An exposed β-strand beside a partly nonpolar helix poses a twofold chemical problem: a partner must satisfy the backbone hydrogen-bonding groups of the strand while fitting side chains against the helix. The target presenting this site was the HTH LytTR-type domain-containing protein from Niastella yeongjuensis, and the binder was a 92-residue minibinder. All structures and effects on binding described here were computational predictions, not measurements.

Target sequence: MHTLQGVIITKQSIGSVEAMLPKKLFVRTHRSFIVSINKIKSFTSELVETDKTDIPIGKLFRNGVMKVFTP

Starting binder sequence: SNGSEKIRRIPIEVNIKADASLDEIREAFRIAARRAYEEMLKGPDNEDAEPEFETKIILPSDKENPELRKLSKKDLEKMFLKALVKTFEELQ

Predicted complex (target, then binder):
């Protein structure tokens, strides 16, 4: 028996997506969000502003976000 | 810290037609990945739940599609993950 046919259910977490994204170009700001660094217009300690919407920065991700902007 | 109870499931269906070429399969996955991304953005402000894309891939009879015979479940899962990654690269 080779492959299942008919129906396949696949599950992909945002962590799996994060692992495949270039870390120089993307930063995880929240357990639910990954943001393109090139699209961030401004940020505070609690959110990043993009052209489309404000995206939250979770407390556990704050240090990672700040490192992107503090060379 | 959260287990599966802190998962926000984003359900998407993909129908692969009986005579789909490999390129048509990839296109179907790209469309589905875009839908999944858009649903993620529309979801509630539940910051405690991690998004998990739950995609139901509906296949034709396996004797009818030689391109699908070449592809394992793992291959199809990887193809969809790549479509998701590309969607994030283009839209975020």
């Amino acid at each position: 028996m080779h492959t299942l046919q008919g129906v396949i259910i696949t599950k992909q977490s945002i962590g799996s997506v994060e692992a495949m994204l270039p870390k120089k170009l993307f930063v995880r700001t929240h357990r639910s969000f990954i943001v393109s660094i090139n699209k961030i217009k401004s940020f505070t300690s609690e959110l990043v502003e993009t052209d489309k919407t404000d995206i939250p920065i979770g407390k556990l991700f704050r240090n990672g976000v700040m490192k992107v902007f503090t060379p | 810290s959260n287990g599966s109870e802190k998962i926000r499931r984003i359900p998407i269906e993909v129908n692969i037609k009986a005579d789909a070429s490999l390129d048509e399969i990839r296109e179907a996955f790209r469309i589905a990945a875009r839908r999944a991304y858009e649903e993620m953005l529309k979801g509630p402000d539940n910051e405690d739940a991690e998004p998990e894309f739950e995609t139901k891939i509906i296949l034709p009879s396996d004797k009818e599609n030689p391109e699908l015979r070449k592809l394992s479940k793992k291959d199809l899962e990887k193809m969809f993950l790549k479509a998701l990654v590309k969607t994030f690269e283009e839209l975020q």

In the starting model, binder strand 2 formed backbone hydrogen bonds along target I8, T10, Q12 and I14, and binder helix 3 lay against target V17, M20 and L21. Each mutant was built on the running best, initially the starting design, and compared with it.

## Mutant 1: E77D

Predicted affinity for the target increased following E77D. In binder helix 3, E77 had rested against target T10. The aspartate kept that contact and added side-chain and backbone hydrogen bonds to target Q12, suggesting that the shorter acid better matched the spacing of polar groups here. E77D was carried forward.

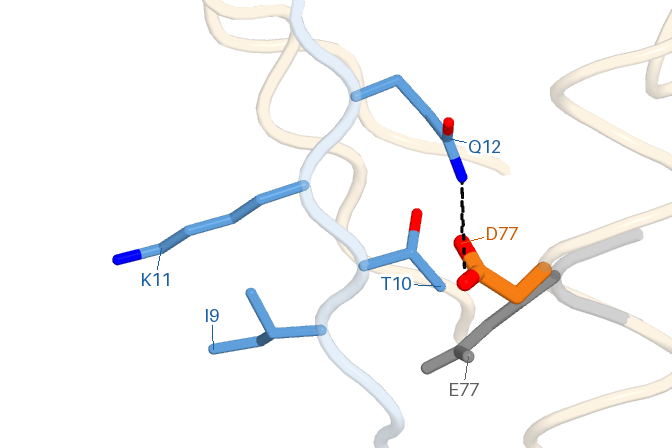
E77D near target T10 and Q12, with the old side chain gray, the new one orange and target residues blue. These views use one predicted model apiece and draw its polar contacts as dashes; the text goes by what most predictions agree on, which may be fewer bonds.

## Mutant 2: I57V

The computed effect of I57V on binding was roughly neutral. Both residues, in binder strand 2, paired with the backbone of target I8 and made side-chain contact with it. The smaller β-branched residue apparently sufficed, but the running best kept I57.

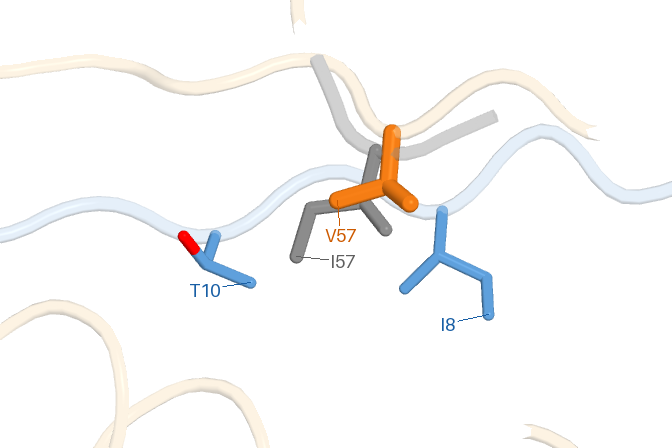
I57V beside target I8 and T10.

## Mutant 3: L84I

L84I appeared unfavorable to modelled binding. From binder helix 3, leucine had reached target Q12 and V17, whereas isoleucine retained only V17. Moving the branch closer to the backbone probably left the side chain less able to bridge the target strand and helix. L84 was retained.

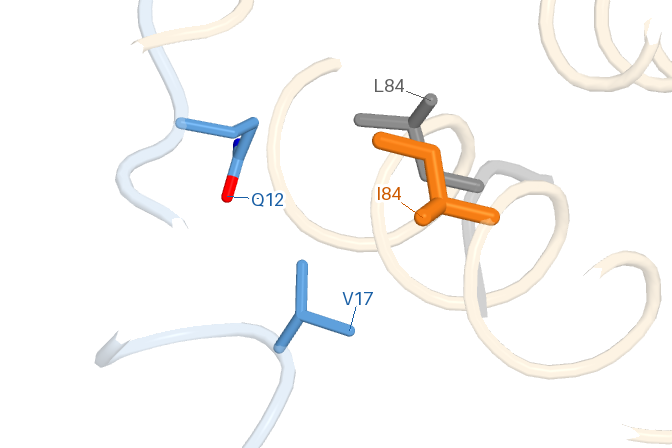
L84I beside target Q12 and V17.

## Mutant 4: L84F and E89F

Against the running best, L84F with E89F likely lost on predicted binding. Within binder helix 3, F84 kept target V17 but lost Q12, F89 kept target F26 but lost L21, and the neighboring V85 lost target V17 and M20. The rings may have crowded the helix contact, although their effects could not be separated. Neither was kept.

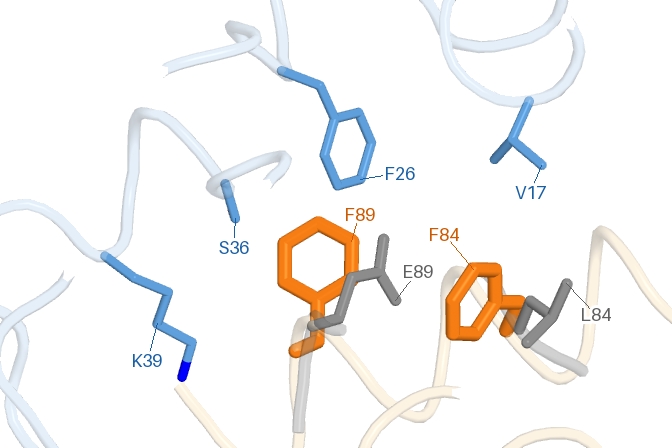
L84F and E89F near target V17 and F26, with the old binder superposed on the new pose.

## Mutant 5: L76K

With L76K, computed binding came out weaker than for the running best. L76, in binder helix 3, had only grazed target I8. Lysine made fuller contact with it, but binder K73 lost I8 and binder D77 lost target T10. A charge beside a nonpolar side chain may have been a poor exchange, and leucine stayed.

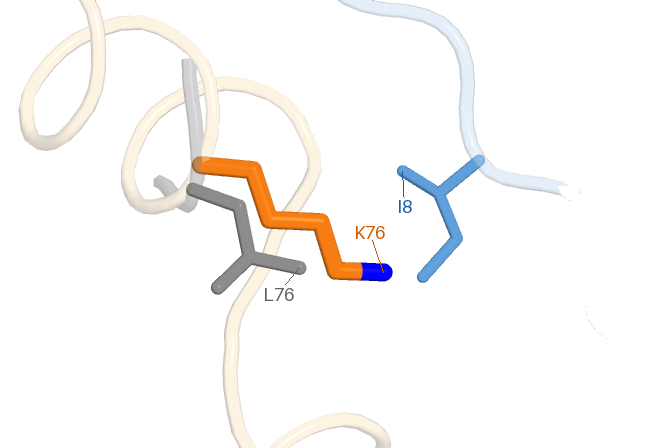
L76K beside target I8.

## Mutant 6: F53S

Predicted binding by the F53S variant trailed that of the running best. Serine preserved the backbone pairing of binder strand 2 with target Q12 but lost the side-chain contact that the ring had made there. Backbone hydrogen bonds evidently did not replace that nonpolar cover. The mutation was dropped.

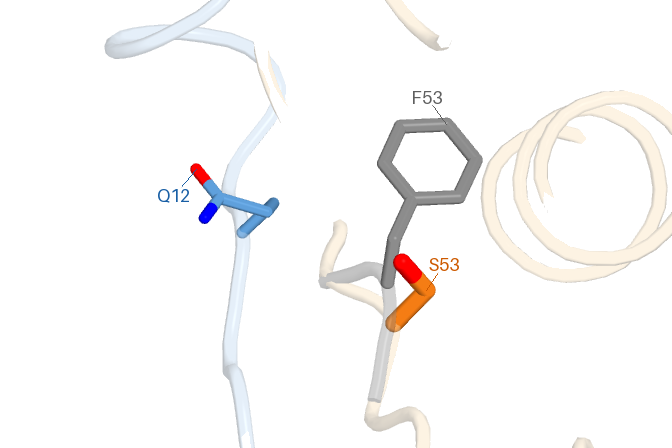
F53S beside target Q12.

## Mutant 7: L41N

Modelled affinity decreased following L41N. In binder helix 1, L41 had lain against target F33, which asparagine scarcely reached. A polar amide was probably a poorer partner for the aromatic ring, and L41 was retained.

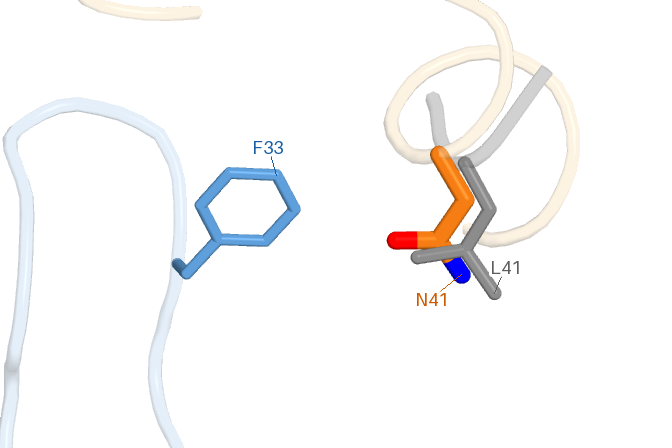
L41N beside target F33.

## Mutant 8: S61Q

The predicted effect of S61Q on binding was about neutral. S61, in a binder loop, had brushed target L4, and glutamine found no consistent partner. This marginal contact seemed dispensable, and the running best was unchanged.

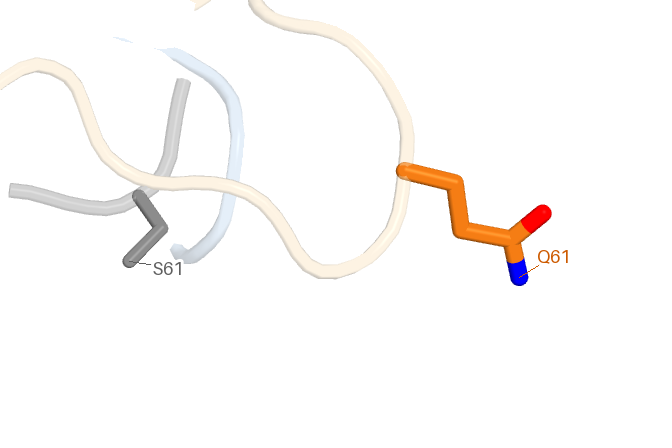
S61Q with the old binder superposed on the new pose and no target residue close enough to be drawn.

## Mutant 9: K82R

K82R seemed inconsequential for computed binding. Lysine and arginine both made only glancing contact with target M20 from binder helix 3, as might be expected when one long cation replaces another at the interface rim. It was not adopted.

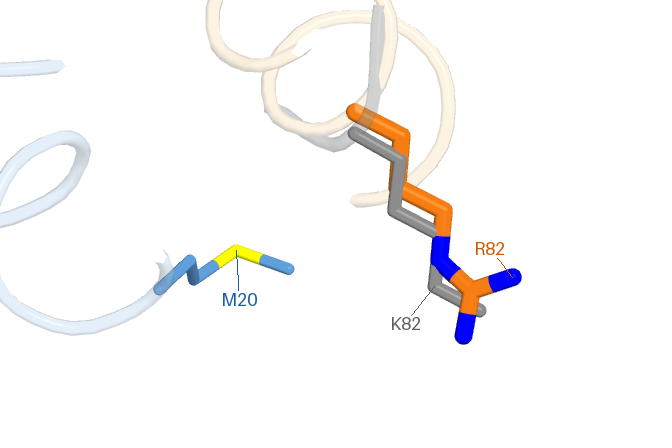
K82R beside target M20.

## Mutant 10: S61A

Against the running best, S61A likely lost on modelled binding. The binder loop residue traded a faint contact with target L4 for one with Q5. Binder L59 and K73 lost target I8, but they had also done so with the neutral S61Q, so the contacts did not explain the result. Serine stayed.

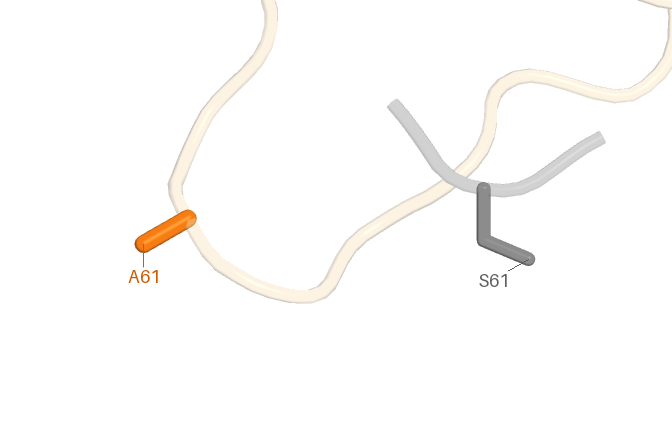
S61A with the old binder superposed on the new pose and no target residue near enough to be shown.

## Mutant 11: F80S

With F80S, predicted binding came out weaker. F80, in binder helix 3, had only skimmed target Q12, and serine lightly touched Q12 and S16. The pose nevertheless shifted: binder E50 lost its salt bridge to target R28, and binder P51 its backbone pairing with target I14. The ring may have braced the binder in its original orientation, and it was retained.

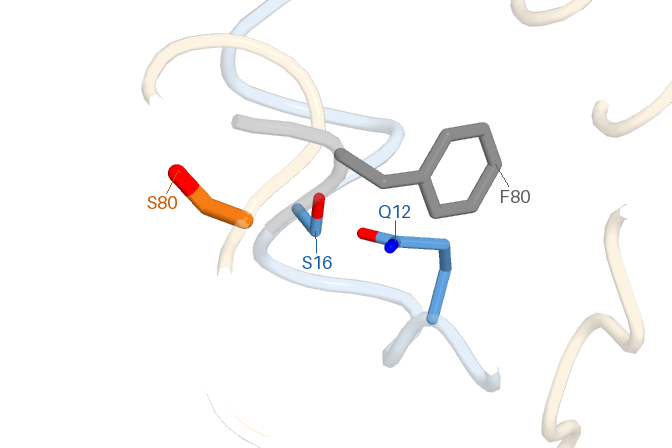
F80S near target Q12 and S16, with the old binder superposed on the new pose.

## Mutant 12: T55A

Computed binding by the T55A variant surpassed that of the running best. Both residues paired with the backbone of target T10 from binder strand 2. Elsewhere, binder K56 gained target I9, binder L59 lost target G6 and I8, and binder F53 moved from target Q12 to S13 and I14, a move also seen in neutral mutants. These changes offered no clear explanation, although a smaller side chain may have let the strands settle together. T55A joined E77D in the running best.

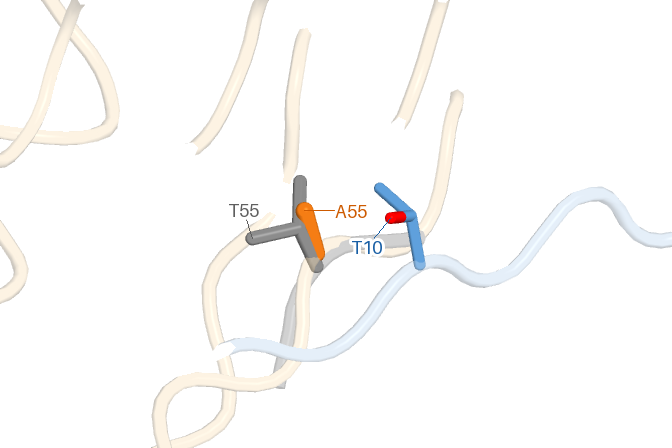
T55A beside target T10.

## Mutant 13: A55E

Predicted affinity decreased following A55E. Glutamate preserved the strand 2 backbone pairing and added a hydrogen bond to target T10, while binder E54 lost target I9. The cost of accommodating a larger, charged group plausibly outweighed the new bond, consistent with alanine having also outperformed threonine. A55 was retained.

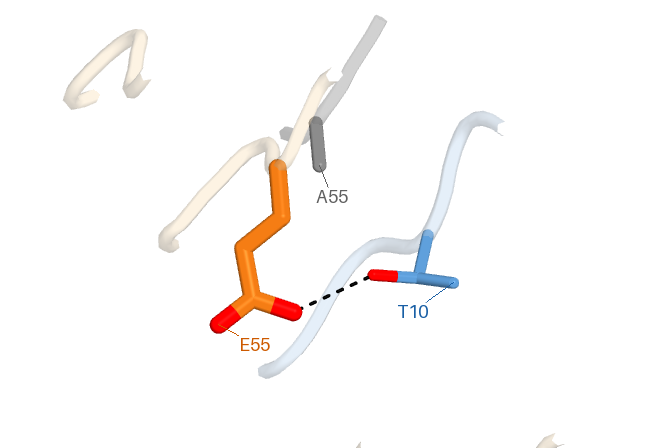
A55E beside target T10.

## Mutant 14: L81Q

The modelled effect of L81Q on binding was detrimental. From binder helix 3, leucine had contacted target Q12, S16, V17 and M20, whereas glutamine kept only Q12 and M20. The amide was probably ill suited to the nonpolar surface around V17, and the mutation was discarded.

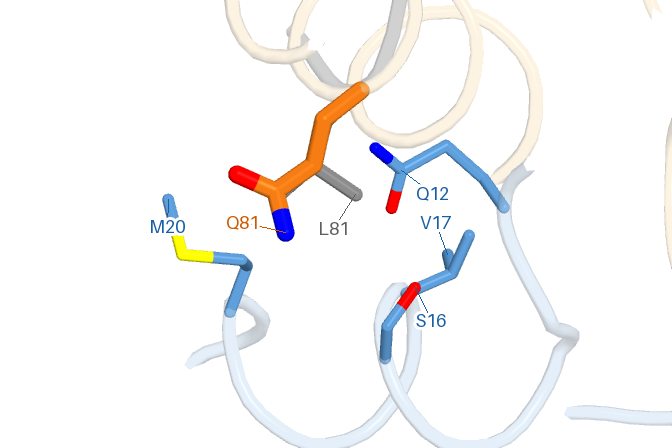
L81Q among target Q12, S16, V17 and M20.

## Mutant 15: V85I

V85I appeared unfavorable to predicted binding. Valine, in binder helix 3, had fitted against target V17, M20 and L21, but isoleucine lost V17. Because both side chains are nonpolar and β-branched, the result pointed to a tight size limit. V85 was retained.

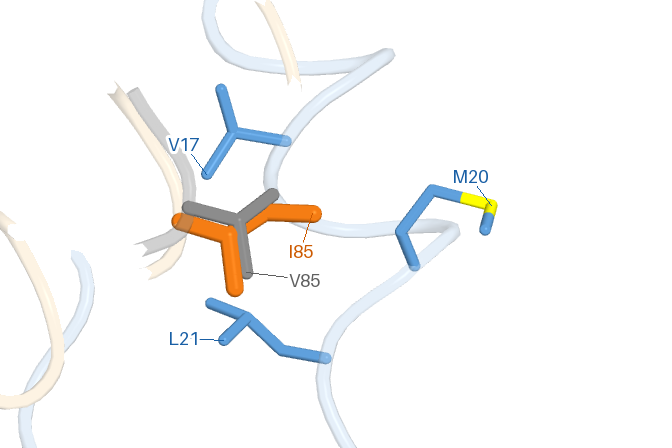
V85I among target V17, M20 and L21.

## Mutant 16: M40T and V85F

Against the running best, M40T with V85F likely lost on computed binding by a wide margin. In binder helix 1, M40 had grazed target I14 and S32, and threonine settled against S32. In helix 3, F85 lost target V17, as isoleucine had, and binder E89 lost target L21. This fitted a size limit at position 85, but M40T could also have contributed. Neither was kept.

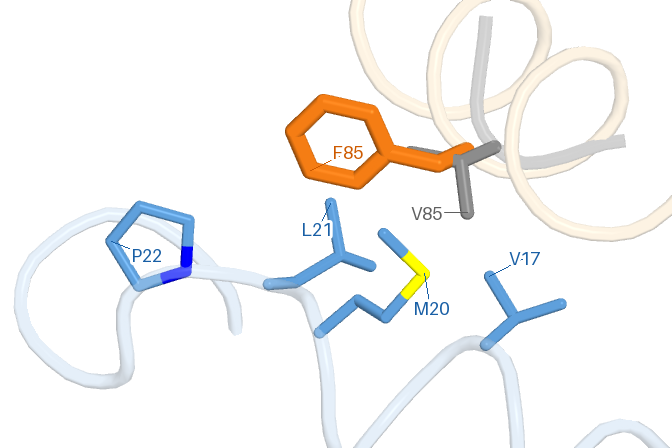
V85F near target V17, M20, L21 and P22.

## Mutant 17: D62Q and F80S

With D62Q and F80S, predicted binding came out far weaker. In a binder loop, Q62 reached target L4, where aspartate had lacked a stable partner. F80 in helix 3 by now covered target T10, K11 and Q12, whereas serine only brushed T10 and Q12. F80S alone had been unfavorable in an earlier background, making it the likelier cause, though the share of D62Q was unknown. Both were dropped.

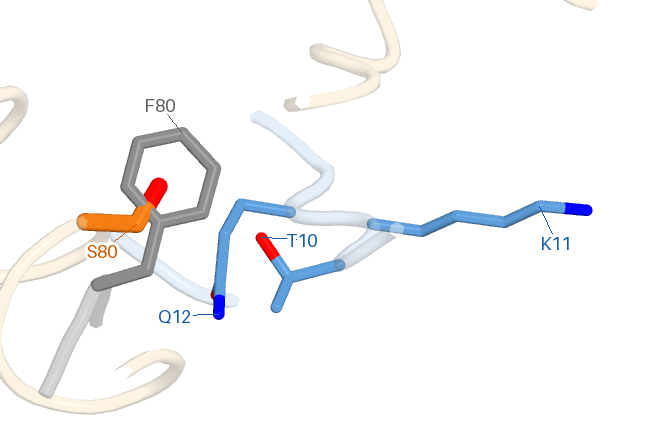
F80S beside target T10, K11 and Q12.

## Mutant 18: D45Y and A49V

Modelled binding by the variant carrying D45Y and A49V surpassed that of the running best. D45, in a binder loop, had made no lasting target contact, while tyrosine lay against target F33. In strand 2, valine only grazed target R31 and S32, as alanine had. The new aromatic contact was a plausible source of the gain, but neither mutation was tested alone. Both were carried forward.

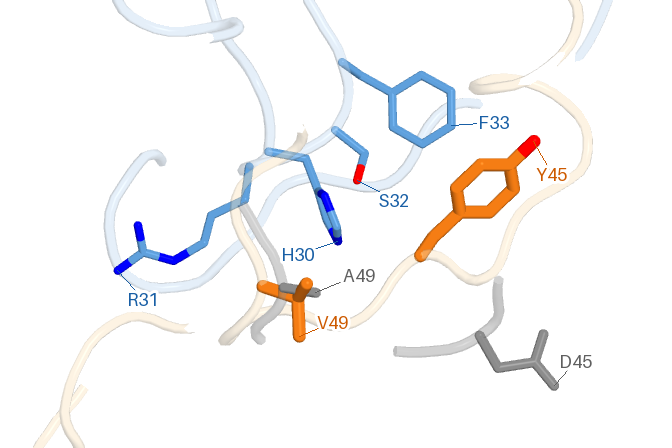
D45Y and A49V near target R31, S32 and F33, with the old binder superposed on the new pose.

## Mutant 19: E5I

Predicted affinity was roughly maintained following E5I. In a loop near the binder N terminus, glutamate had lacked a regular partner, and isoleucine contacted target R31. Binder E50 meanwhile lost its hydrogen bond to the backbone of target G15. The added peripheral contact brought no evident net benefit, and E5I was not adopted.

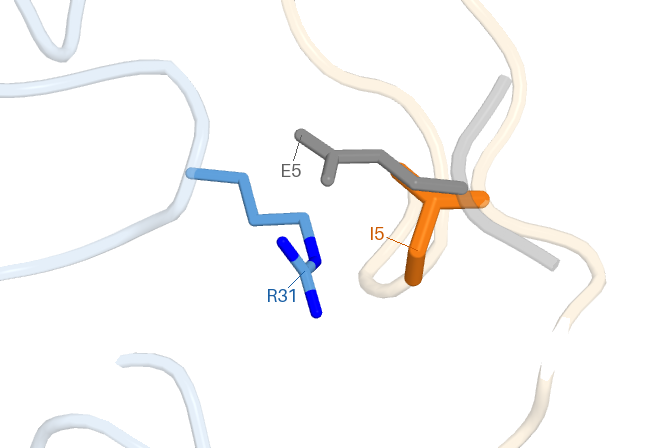
E5I beside target R31.

## Final design and site preferences

The best design overall was mutant 18, which carried D45Y, A49V, T55A and E77D. It was predicted to bind far better than the starting design, and its interface was modelled with confidence.

Final binder sequence: SNGSEKIRRIPIEVNIKADASLDEIREAFRIAARRAYEEMLKGPYNEDVEPEFEAKIILPSDKENPELRKLSKKDLDKMFLKALVKTFEELQ

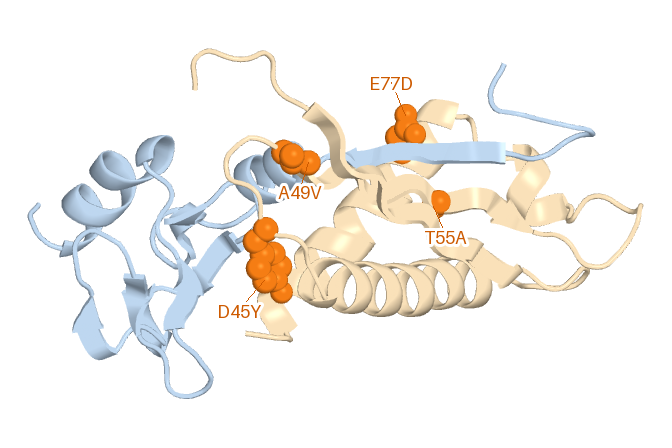
The final complex, with the target pale blue, the binder pale orange and side chains that differ from the start shown as orange spheres.

The predictions favored a binder strand paired, through positions 51, 53, 55 and 57, with the backbone of target I14, Q12, T10 and I8. Along it, they preferred phenylalanine to serine at 53 and a small side chain at 55, and accepted isoleucine or valine at 57. Binder E50 formed salt bridges with target R28 and R31 in the final model, although it was never mutated.

In binder helix 3, the predictions favored the short acid D77 near target T10 and Q12, the F80 ring over the target strand, and closely fitted aliphatic residues, L81, L84 and V85, around target V17. Target F33 appeared to suit nonpolar or aromatic partners, namely binder L41 and possibly Y45.

The changes to avoid, by these predictions, were polar replacements at binder positions 41, 53, 76, 80 and 81, glutamate at 55, altered branching or added bulk at 84 and 85, and, for unclear reasons, alanine at 61. An extra contact or hydrogen bond was not in itself enough to improve predicted binding.